# Reading a Minibinder's Interface with a PTS EIIB Domain

The surface this binder covers is mostly helical, with a glycine-rich loop at one end, a hydrophobic patch in the middle and charged side chains around the patch. It belongs to a PTS EIIB type-2 domain-containing protein from Bacillota, and the binder is a helical miniprotein of 66 residues.

Target sequence: MKKIQTVCGFGCGSSLLLRMKIQDVLKEQGLEADVFCGDVGTANATPCDAIFTSAELADRIKERASVPVIVINSFVDKKEITDKVLQYFQEEGM

Starting binder: SYDGIFARFDEFMAEAERLRRQGPSRAERRRFAQRMIDDIERNFDLSDEQRDIVREFARSIERDLQ

In silico complex, binder last:
Amino acid sequence: MKKIQTVCGFGCGSSLLLRMKIQDVLKEQGLEADVFCGDVGTANATPCDAIFTSAELADRIKERASVPVIVINSFVDKKEITDKVLQYFQEEGM
Amino acid sequence: SYDGIFARFDEFMAEAERLRRQGPSRAERRRFAQRMIDDIERNFDLSDEQRDIVREFARSIERDLQ
Repeated sequence: MKKIQTVCGFGCGSSLLLRMKIQDVLKEQGLEADVFCGDVGTANATPCDAIFTSAELADRIKERASVPVIVINSFVDKKEITDKVLQYFQEEGM
Repeated sequence: SYDGIFARFDEFMAEAERLRRQGPSRAERRRFAQRMIDDIERNFDLSDEQRDIVREFARSIERDLQ
């Protein structure tokens, strides 16, 4: 089962909200993954299969990332979140 | 789908950001979190799972308002 880390700094509750929205997309699409919230300071040291993050943090995370980094530009854009979750699973040979 | 609930979460997140800039007291943060719970429970017929999610979101917002 894939472990997906969410890391964001948009404001109050944003990391948890992104996690919840990704979990909802997975359920709708019949996919499974363990989605958890991370912190930008420890994200690249935390074991996971992918990091979903904001554009604000993307460069910092990509600098040292050993896993795919998926950038979500708008957390209120369900189509973007859905498309990028599906693209990740397609690229992983799922 | 949580679409309606998530739209309401998005609105509360925007309100929380405005409140955070005002330097809210612990009591004000707790009242805001409780208003979120009360409003969503009033306007949606929540399953037990959805109720837990709403509470988790409210606690996260209360924490982040510091």

On the target, Phe10 and Gly11 lead into a helix that begins with Cys12, Gly13 and Ser14. Leu16, Leu17 and Met20 form the patch, while Arg19, Lys21, Asp24, Lys27, Glu28 and Lys78 supply the charges, and Phe75 and Val76 lie in a neighboring loop. The binder meets this surface with helices 1 and 3.

All structures and binding outcomes here are computed, and none has been checked by experiment. Each variant is compared with the working design, the best sequence up to that point.

## M13L and I53M

The binder's Met13, in helix 1, rests against target Cys12, Ser14 and Leu17, and its Ile53, in helix 3, against target Met20. What happens when they become leucine and methionine?

Result: Predicted binding is stronger, and both changes enter the working design. Leu13 keeps Ser14 and Leu17, Met53 keeps Met20, and binder Phe57 now reaches target Leu17. The hydrophobic side chains may fit together better, though neither change can be credited alone.

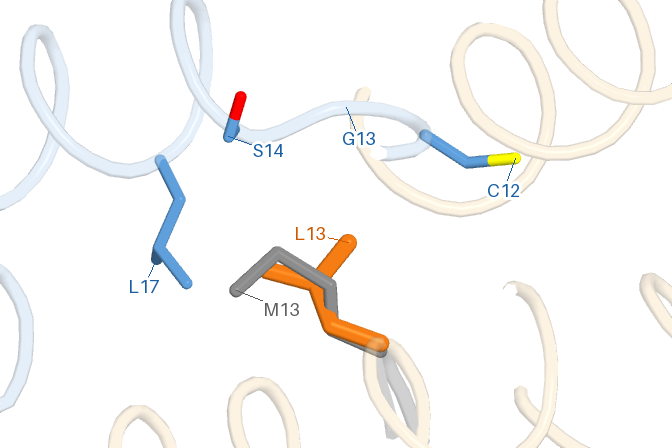
M13L, with the old side chain in gray, the new one in orange, and target Cys12, Gly13, Ser14 and Leu17 in blue. Dashes in these pictures mark polar contacts in a single prediction; the text goes by what most predictions agree on, which may be fewer bonds.

## F9M

Phe9, in the binder's first helix, lies against target Leu17. How does a flexible methionine compare with the ring?

Result: Predicted binding is about the same, and Phe9 stays. Methionine also touches Leu17, which suggests that this contact does not require an aromatic ring.

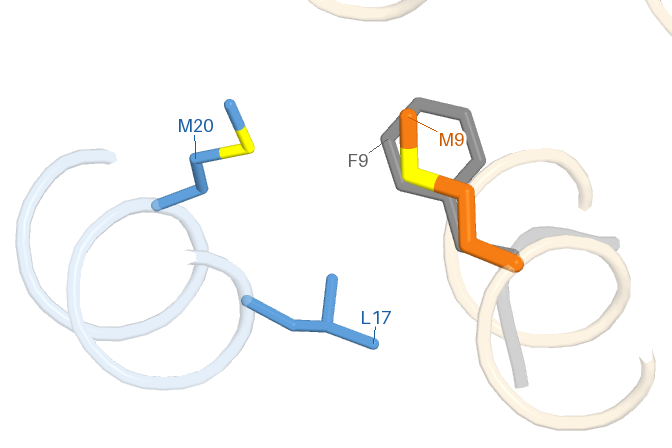
F9M beside target Leu17 and Met20.

## D10K

Next along, binder Asp10 forms a salt bridge with target Lys21 and touches Val76. What does reversing its charge do?

Result: The change is expected to reduce affinity sharply and is dropped. The binder can no longer be placed reliably, probably because an attraction to Lys21 becomes a repulsion.

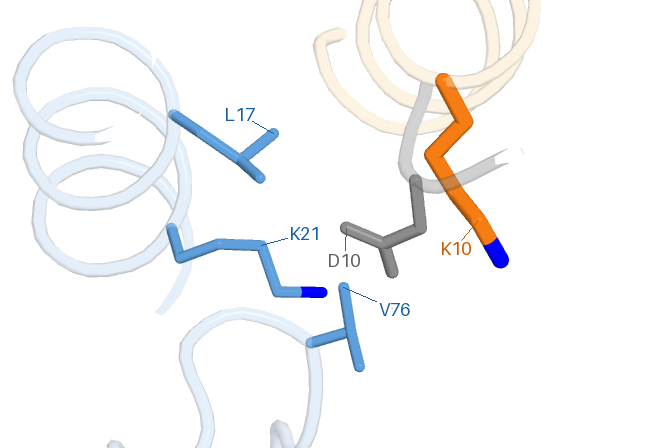
D10K with target Leu17, Lys21 and Val76.

## F57W

Binder Phe57, in helix 3, contacts target Leu17. What follows from the larger ring of tryptophan?

Result: Predicted binding is weaker, so Phe57 remains. Trp57 touches target Leu16, Leu17 and Met20 and hydrogen-bonds to the backbone of Gly13. These added contacts do not explain the loss.

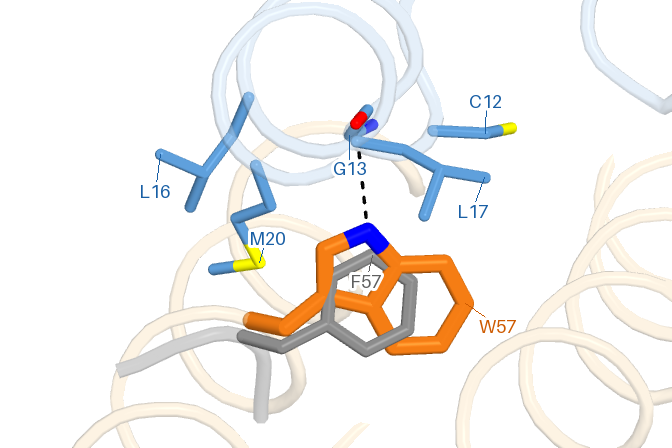
F57W among target Cys12, Gly13, Leu16, Leu17 and Met20.

## E56K

In helix 3, binder Glu56 lies across target Leu16 and Met20 and forms a salt bridge with Arg19. How does lysine fare there?

Result: The change is expected to hurt and is not kept. Lys56 only grazes Leu16. Its positive charge probably turns it away from Arg19, costing the packing as well as the salt bridge.

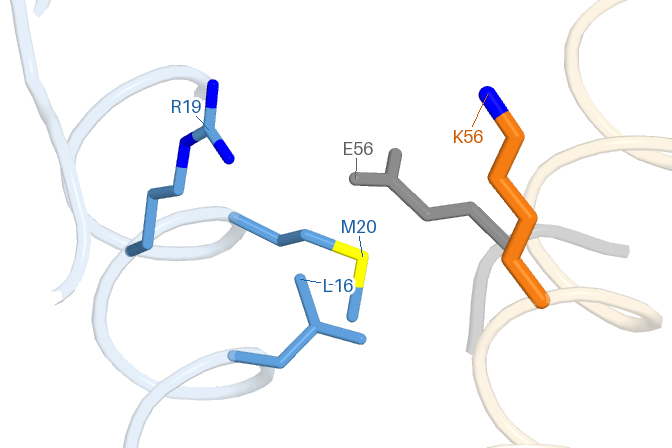
E56K near target Leu16, Arg19 and Met20.

## E56W and L65E

Suppose the same Glu56, partner to target Leu16, Arg19 and Met20, becomes tryptophan. Binder Leu65, near the end of helix 3 and currently without a consistent target contact, becomes glutamate. What does the pair do?

Result: Together they are predicted to destabilize the complex greatly, and both are dropped. No dependable binding arrangement emerges. Losing the Arg19 salt bridge may contribute, but the two effects cannot be separated.

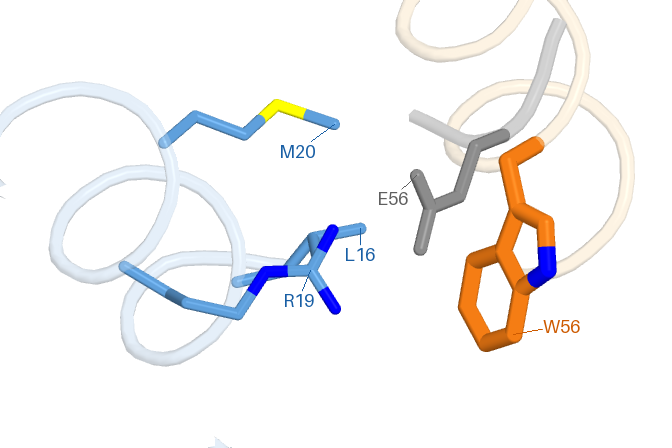
E56W, laid onto the earlier design's pose, with target Leu16, Arg19 and Met20.

## D64I

Binder Asp64, late in helix 3, touches target Cys12 and hydrogen-bonds to the backbone of Gly13. What if it becomes isoleucine?

Result: Predicted binding is far weaker, the binder's placement is uncertain, and Asp64 stays. The first turn of a helix exposes backbone NH groups that suit a carboxylate. Asp64 probably caps the target helix in this way, which a hydrocarbon side chain cannot do.

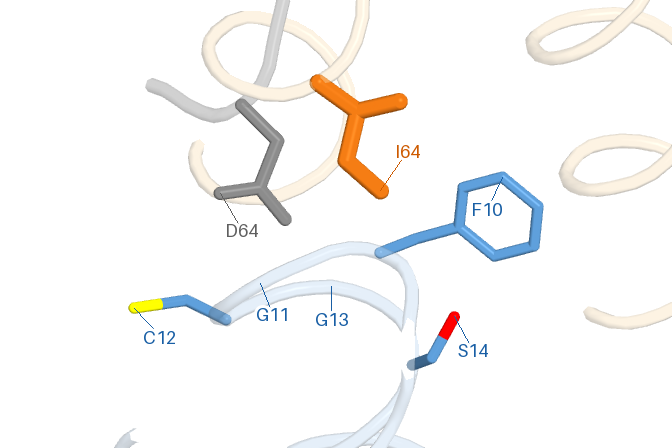
D64I beside target Phe10, Gly11, Cys12, Gly13 and Ser14.

## D10Y

Tyrosine offers a neutral ring with a hydroxyl group. How does it serve in place of binder Asp10, the partner of target Lys21 and Val76?

Result: A large loss of affinity is expected, with no clear docking position, and the change is set aside. Since tyrosine brings no positive charge, the missing salt bridge is a likely cause, perhaps compounded by bulk.

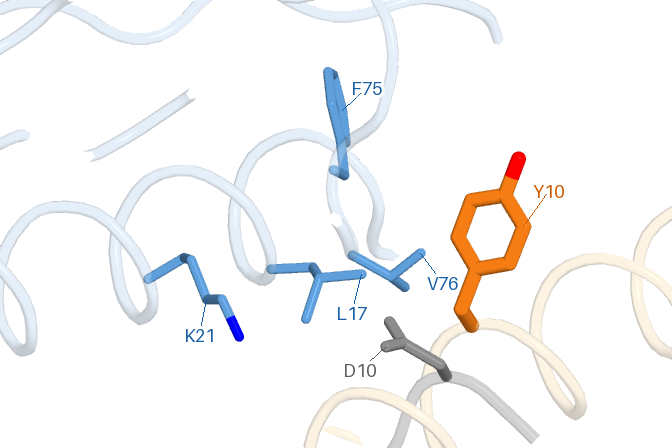
D10Y with target Leu17, Lys21, Phe75 and Val76.

## D64L

Leucine branches at the same carbon as aspartate. What happens when it replaces binder Asp64 against target Cys12 and the Gly13 backbone?

Result: This is expected to hurt badly, so the working design stands. The complex has no reliable predicted geometry, suggesting that a similar shape cannot replace the hydrogen bond.

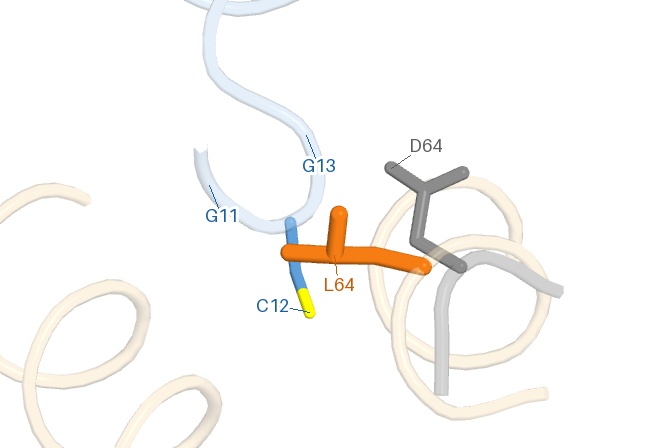
D64L, superimposed on the earlier design's pose, with target Gly11, Cys12 and Gly13.

## D64V

And what about the smaller valine, where binder Asp64 meets target Cys12 and Gly13?

Result: Predicted binding is again much weaker, with no settled placement, and valine is dropped. Its agreement with isoleucine and leucine points to the lost carboxylate more than to side-chain size.

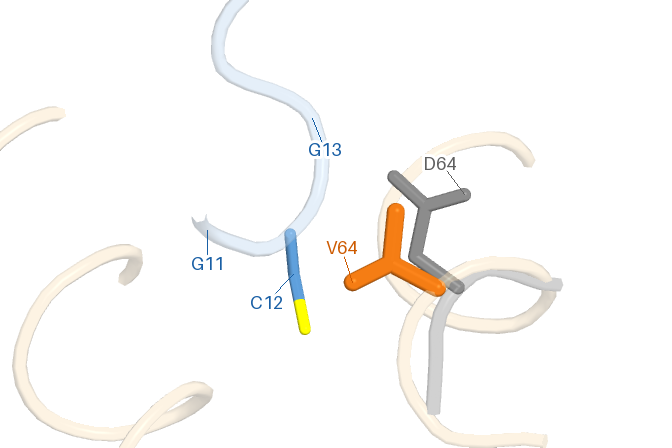
D64V, laid onto the earlier design's pose, near target Gly11, Cys12 and Gly13.

## F9W

Binder Phe9 contacts target Leu17 in the hydrophobic patch. What does enlarging it to tryptophan bring?

Result: The change is predicted to destabilize the complex severely and is not kept. The binder's position becomes doubtful. Because methionine is tolerated here, the likely problem is too little room for a rigid double ring.

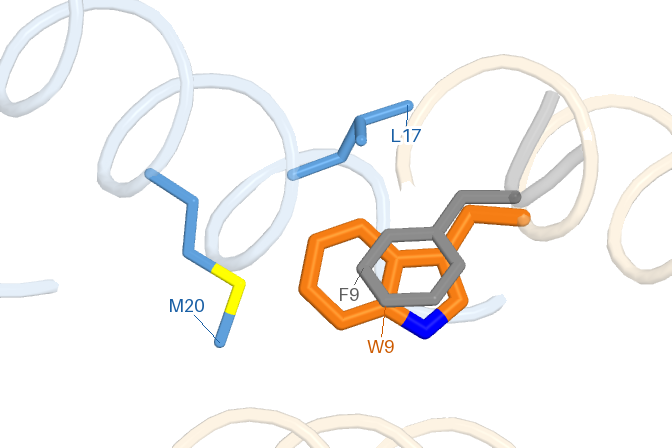
F9W with target Leu17 and Met20.

## Y2N

At the start of helix 1, binder Tyr2 leans on target Asp24. How does a short, polar asparagine compare?

Result: It is expected to enhance affinity, and Y2N joins the working design. Asn2 still touches Asp24 and adds a hydrogen bond to it. A small amide donor seems a better partner for this carboxylate than an aromatic ring.

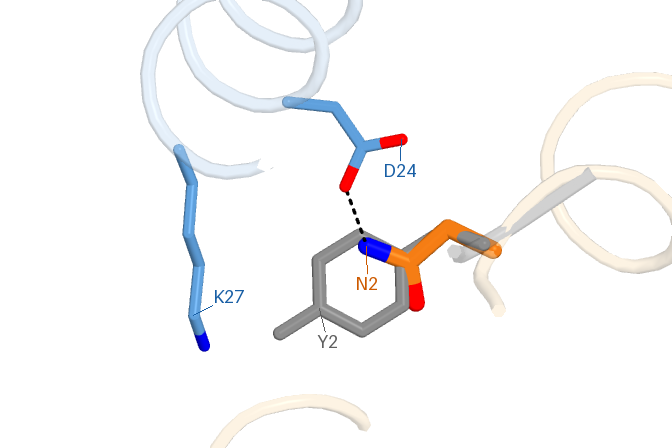
Y2N beside target Asp24 and Lys27.

## F9V and D64V

Binder Phe9 touches target Leu17, while binder Asp64 engages Cys12 and the Gly13 backbone. What if both become valine?

Result: Predicted binding is far weaker, no trustworthy arrangement appears, and neither change is kept. D64V alone gives a similar loss in the earlier working design, so this says little about Val9.

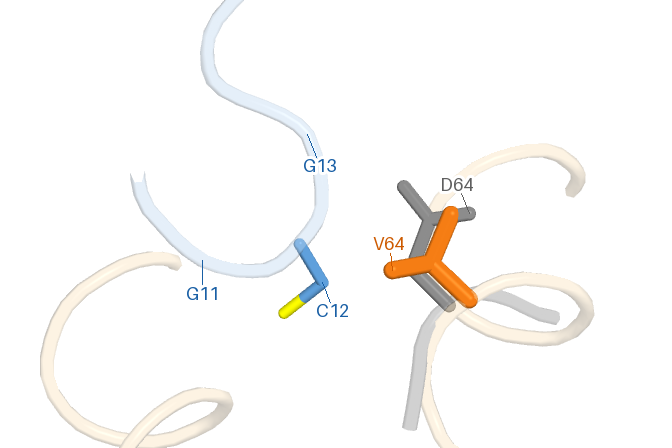
D64V with target Gly11, Cys12 and Gly13.

## E49P

In the working design, Glu49, early in helix 3, forms a salt bridge with target Lys27. What is the effect of proline?

Result: Expected affinity is essentially unchanged, and Glu49 stays. Pro49 makes no lasting contact with the target, so this peripheral salt bridge may contribute little.

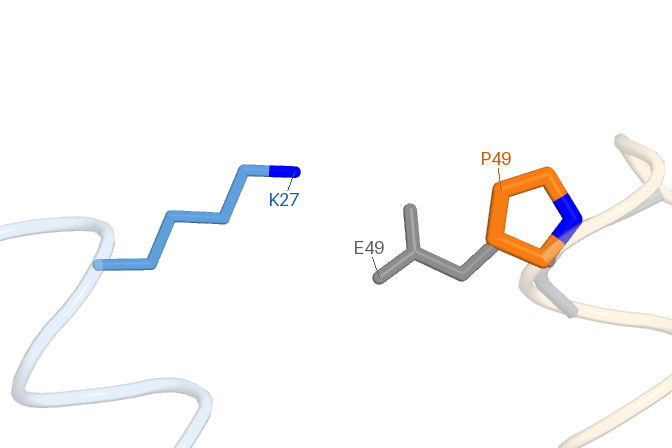
E49P near target Lys27.

## A16L and L65I

Binder Ala16, in helix 1, and Leu65, in helix 3, both touch target Cys12 at this stage. What comes of making them leucine and isoleucine?

Result: The pair is expected to reduce affinity greatly and is discarded. The binder cannot be positioned with confidence. Its new Leu16 may crowd Cys12, or Ile65 may disturb the helix end, but neither change is tested alone.

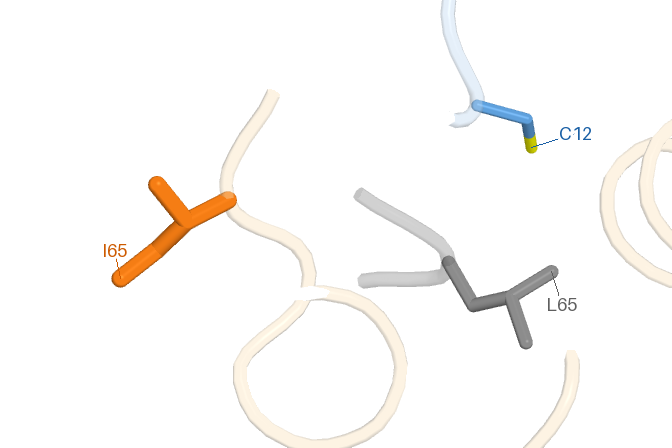
L65I, superimposed on the earlier design's pose, beside target Cys12.

## D10L

Binder Asp10 pairs with target Lys21, but it also touches the nonpolar Val76. How does leucine do in this mixed setting?

Result: Predicted binding is weaker, and Asp10 remains. Leu10 settles against target Leu17, Phe75 and Val76. That packing may partly repay the lost salt bridge, which would explain a milder loss than with lysine or tyrosine.

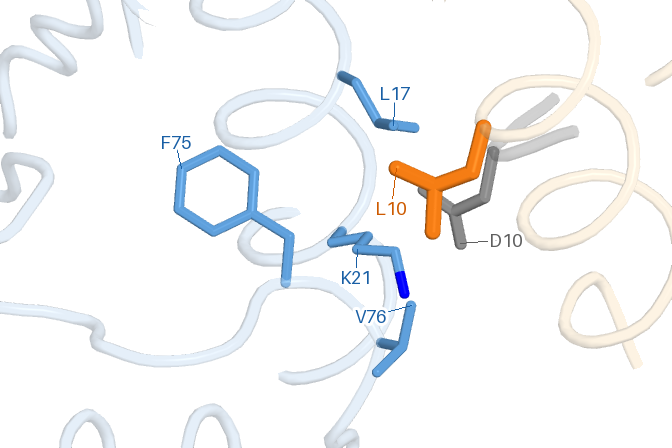
D10L among target Leu17, Lys21, Phe75 and Val76.

## F6V and D64V

From helix 1, binder Phe6 spans target Leu17, Met20, Lys21 and Asp24. What happens when valine replaces both it and binder Asp64, the partner of Cys12 and Gly13?

Result: The combination is expected to hurt greatly, leaves the binding geometry unresolved and is dropped. Valine probably covers less of the patch than Phe6 does, but D64V could account for the outcome by itself.

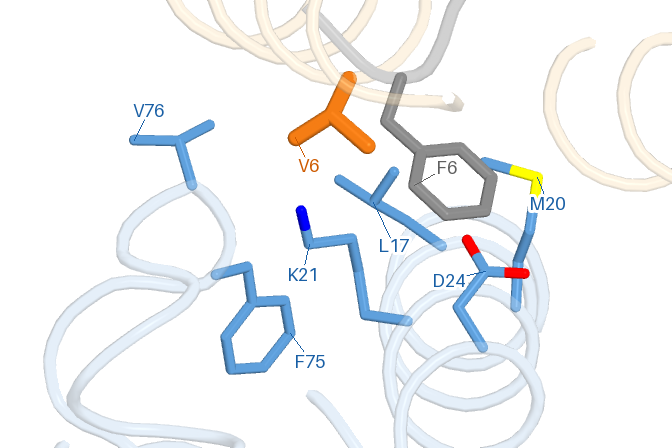
F6V with target Leu17, Met20, Lys21, Asp24, Phe75 and Val76.

## I61L

Binder Ile61, in helix 3, sits against target Cys12. Leucine has the same atoms, branched differently. What does the swap do?

Result: It is predicted to stabilize the complex, and I61L is carried forward. Leu61 only brushes target Gly13, but binder Asp64 gains a contact with Gly11 and a hydrogen bond to the Cys12 backbone. The benefit may be indirect, with leucine letting Asp64 sit closer to the start of the target helix.

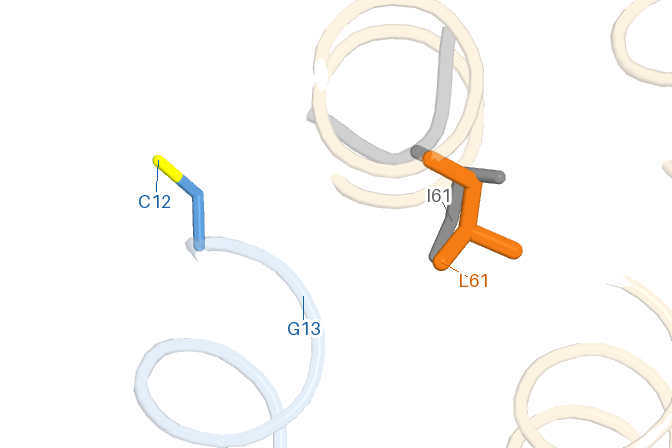
I61L beside target Cys12 and Gly13.

## R20M

Binder Arg20, in helix 1, has no persistent contact with the target. What happens when methionine takes its place?

Result: Predicted binding is much weaker, with no reliable placement, and Arg20 stays. The interface contacts do not explain this. Arginine might support the binder's own fold.

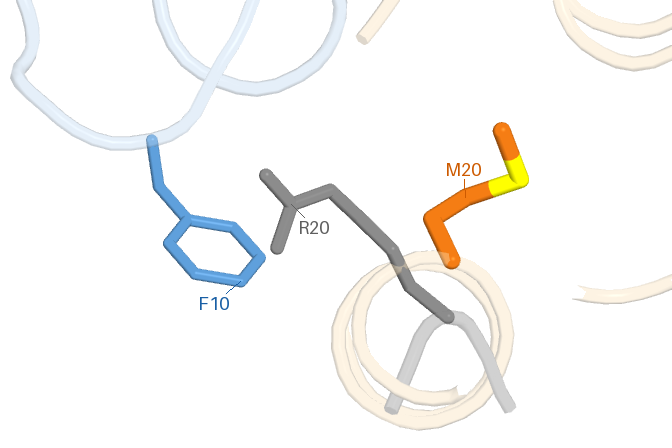
R20M, laid onto the earlier design's pose, near target Phe10.

## The design with Y2N, M13L, I53M and I61L

The best design overall carries these four changes. Its predicted binding is far stronger than that of the starting binder, and its interface is modelled with confidence.

Final binder: SNDGIFARFDEFLAEAERLRRQGPSRAERRRFAQRMIDDIERNFDLSDEQRDMVREFARSLERDLQ

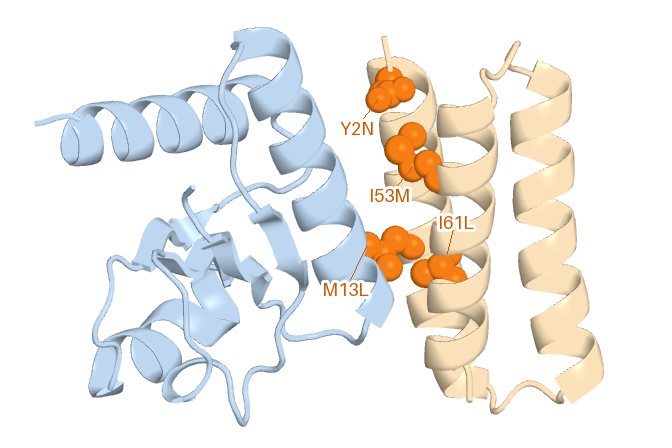
The whole final complex, with the target in pale blue, the binder in pale orange and the side chains that differ from the start as orange spheres.

## What does this target want from a binder?

The predictions favor acidic side chains at three binder positions. Asp64 hydrogen-bonds to the backbone of target Cys12 and Gly13, Asp10 pairs with Lys21, and Glu56 pairs with Arg19. Every variant that replaces one of them is expected to bind more weakly. The salt bridge from binder Glu49 to target Lys27, by contrast, appears dispensable.

Between these polar contacts, the predictions favor hydrophobic side chains no larger than phenylalanine. Binder Phe6, Phe9, Met53 and Phe57 cover the area around target Leu17 and Met20, and binder Leu13 lies against Gly13 and Ser14. Methionine serves about as well at position 9, while positions 6, 13 and 53 are tested only in combinations. Toward the ends of the site, the preferred binder residues are asparagine at position 2, hydrogen-bonded to target Asp24, and leucine at 61, which seems to help seat Asp64.

The predictions argue against nonpolar residues at binder position 64, positive charge at 10 or 56, and tryptophan at 9 or 57, even where it adds contacts. They also advise against combining A16L with L65I, and favor keeping binder Arg20 although it has no steady partner on the target.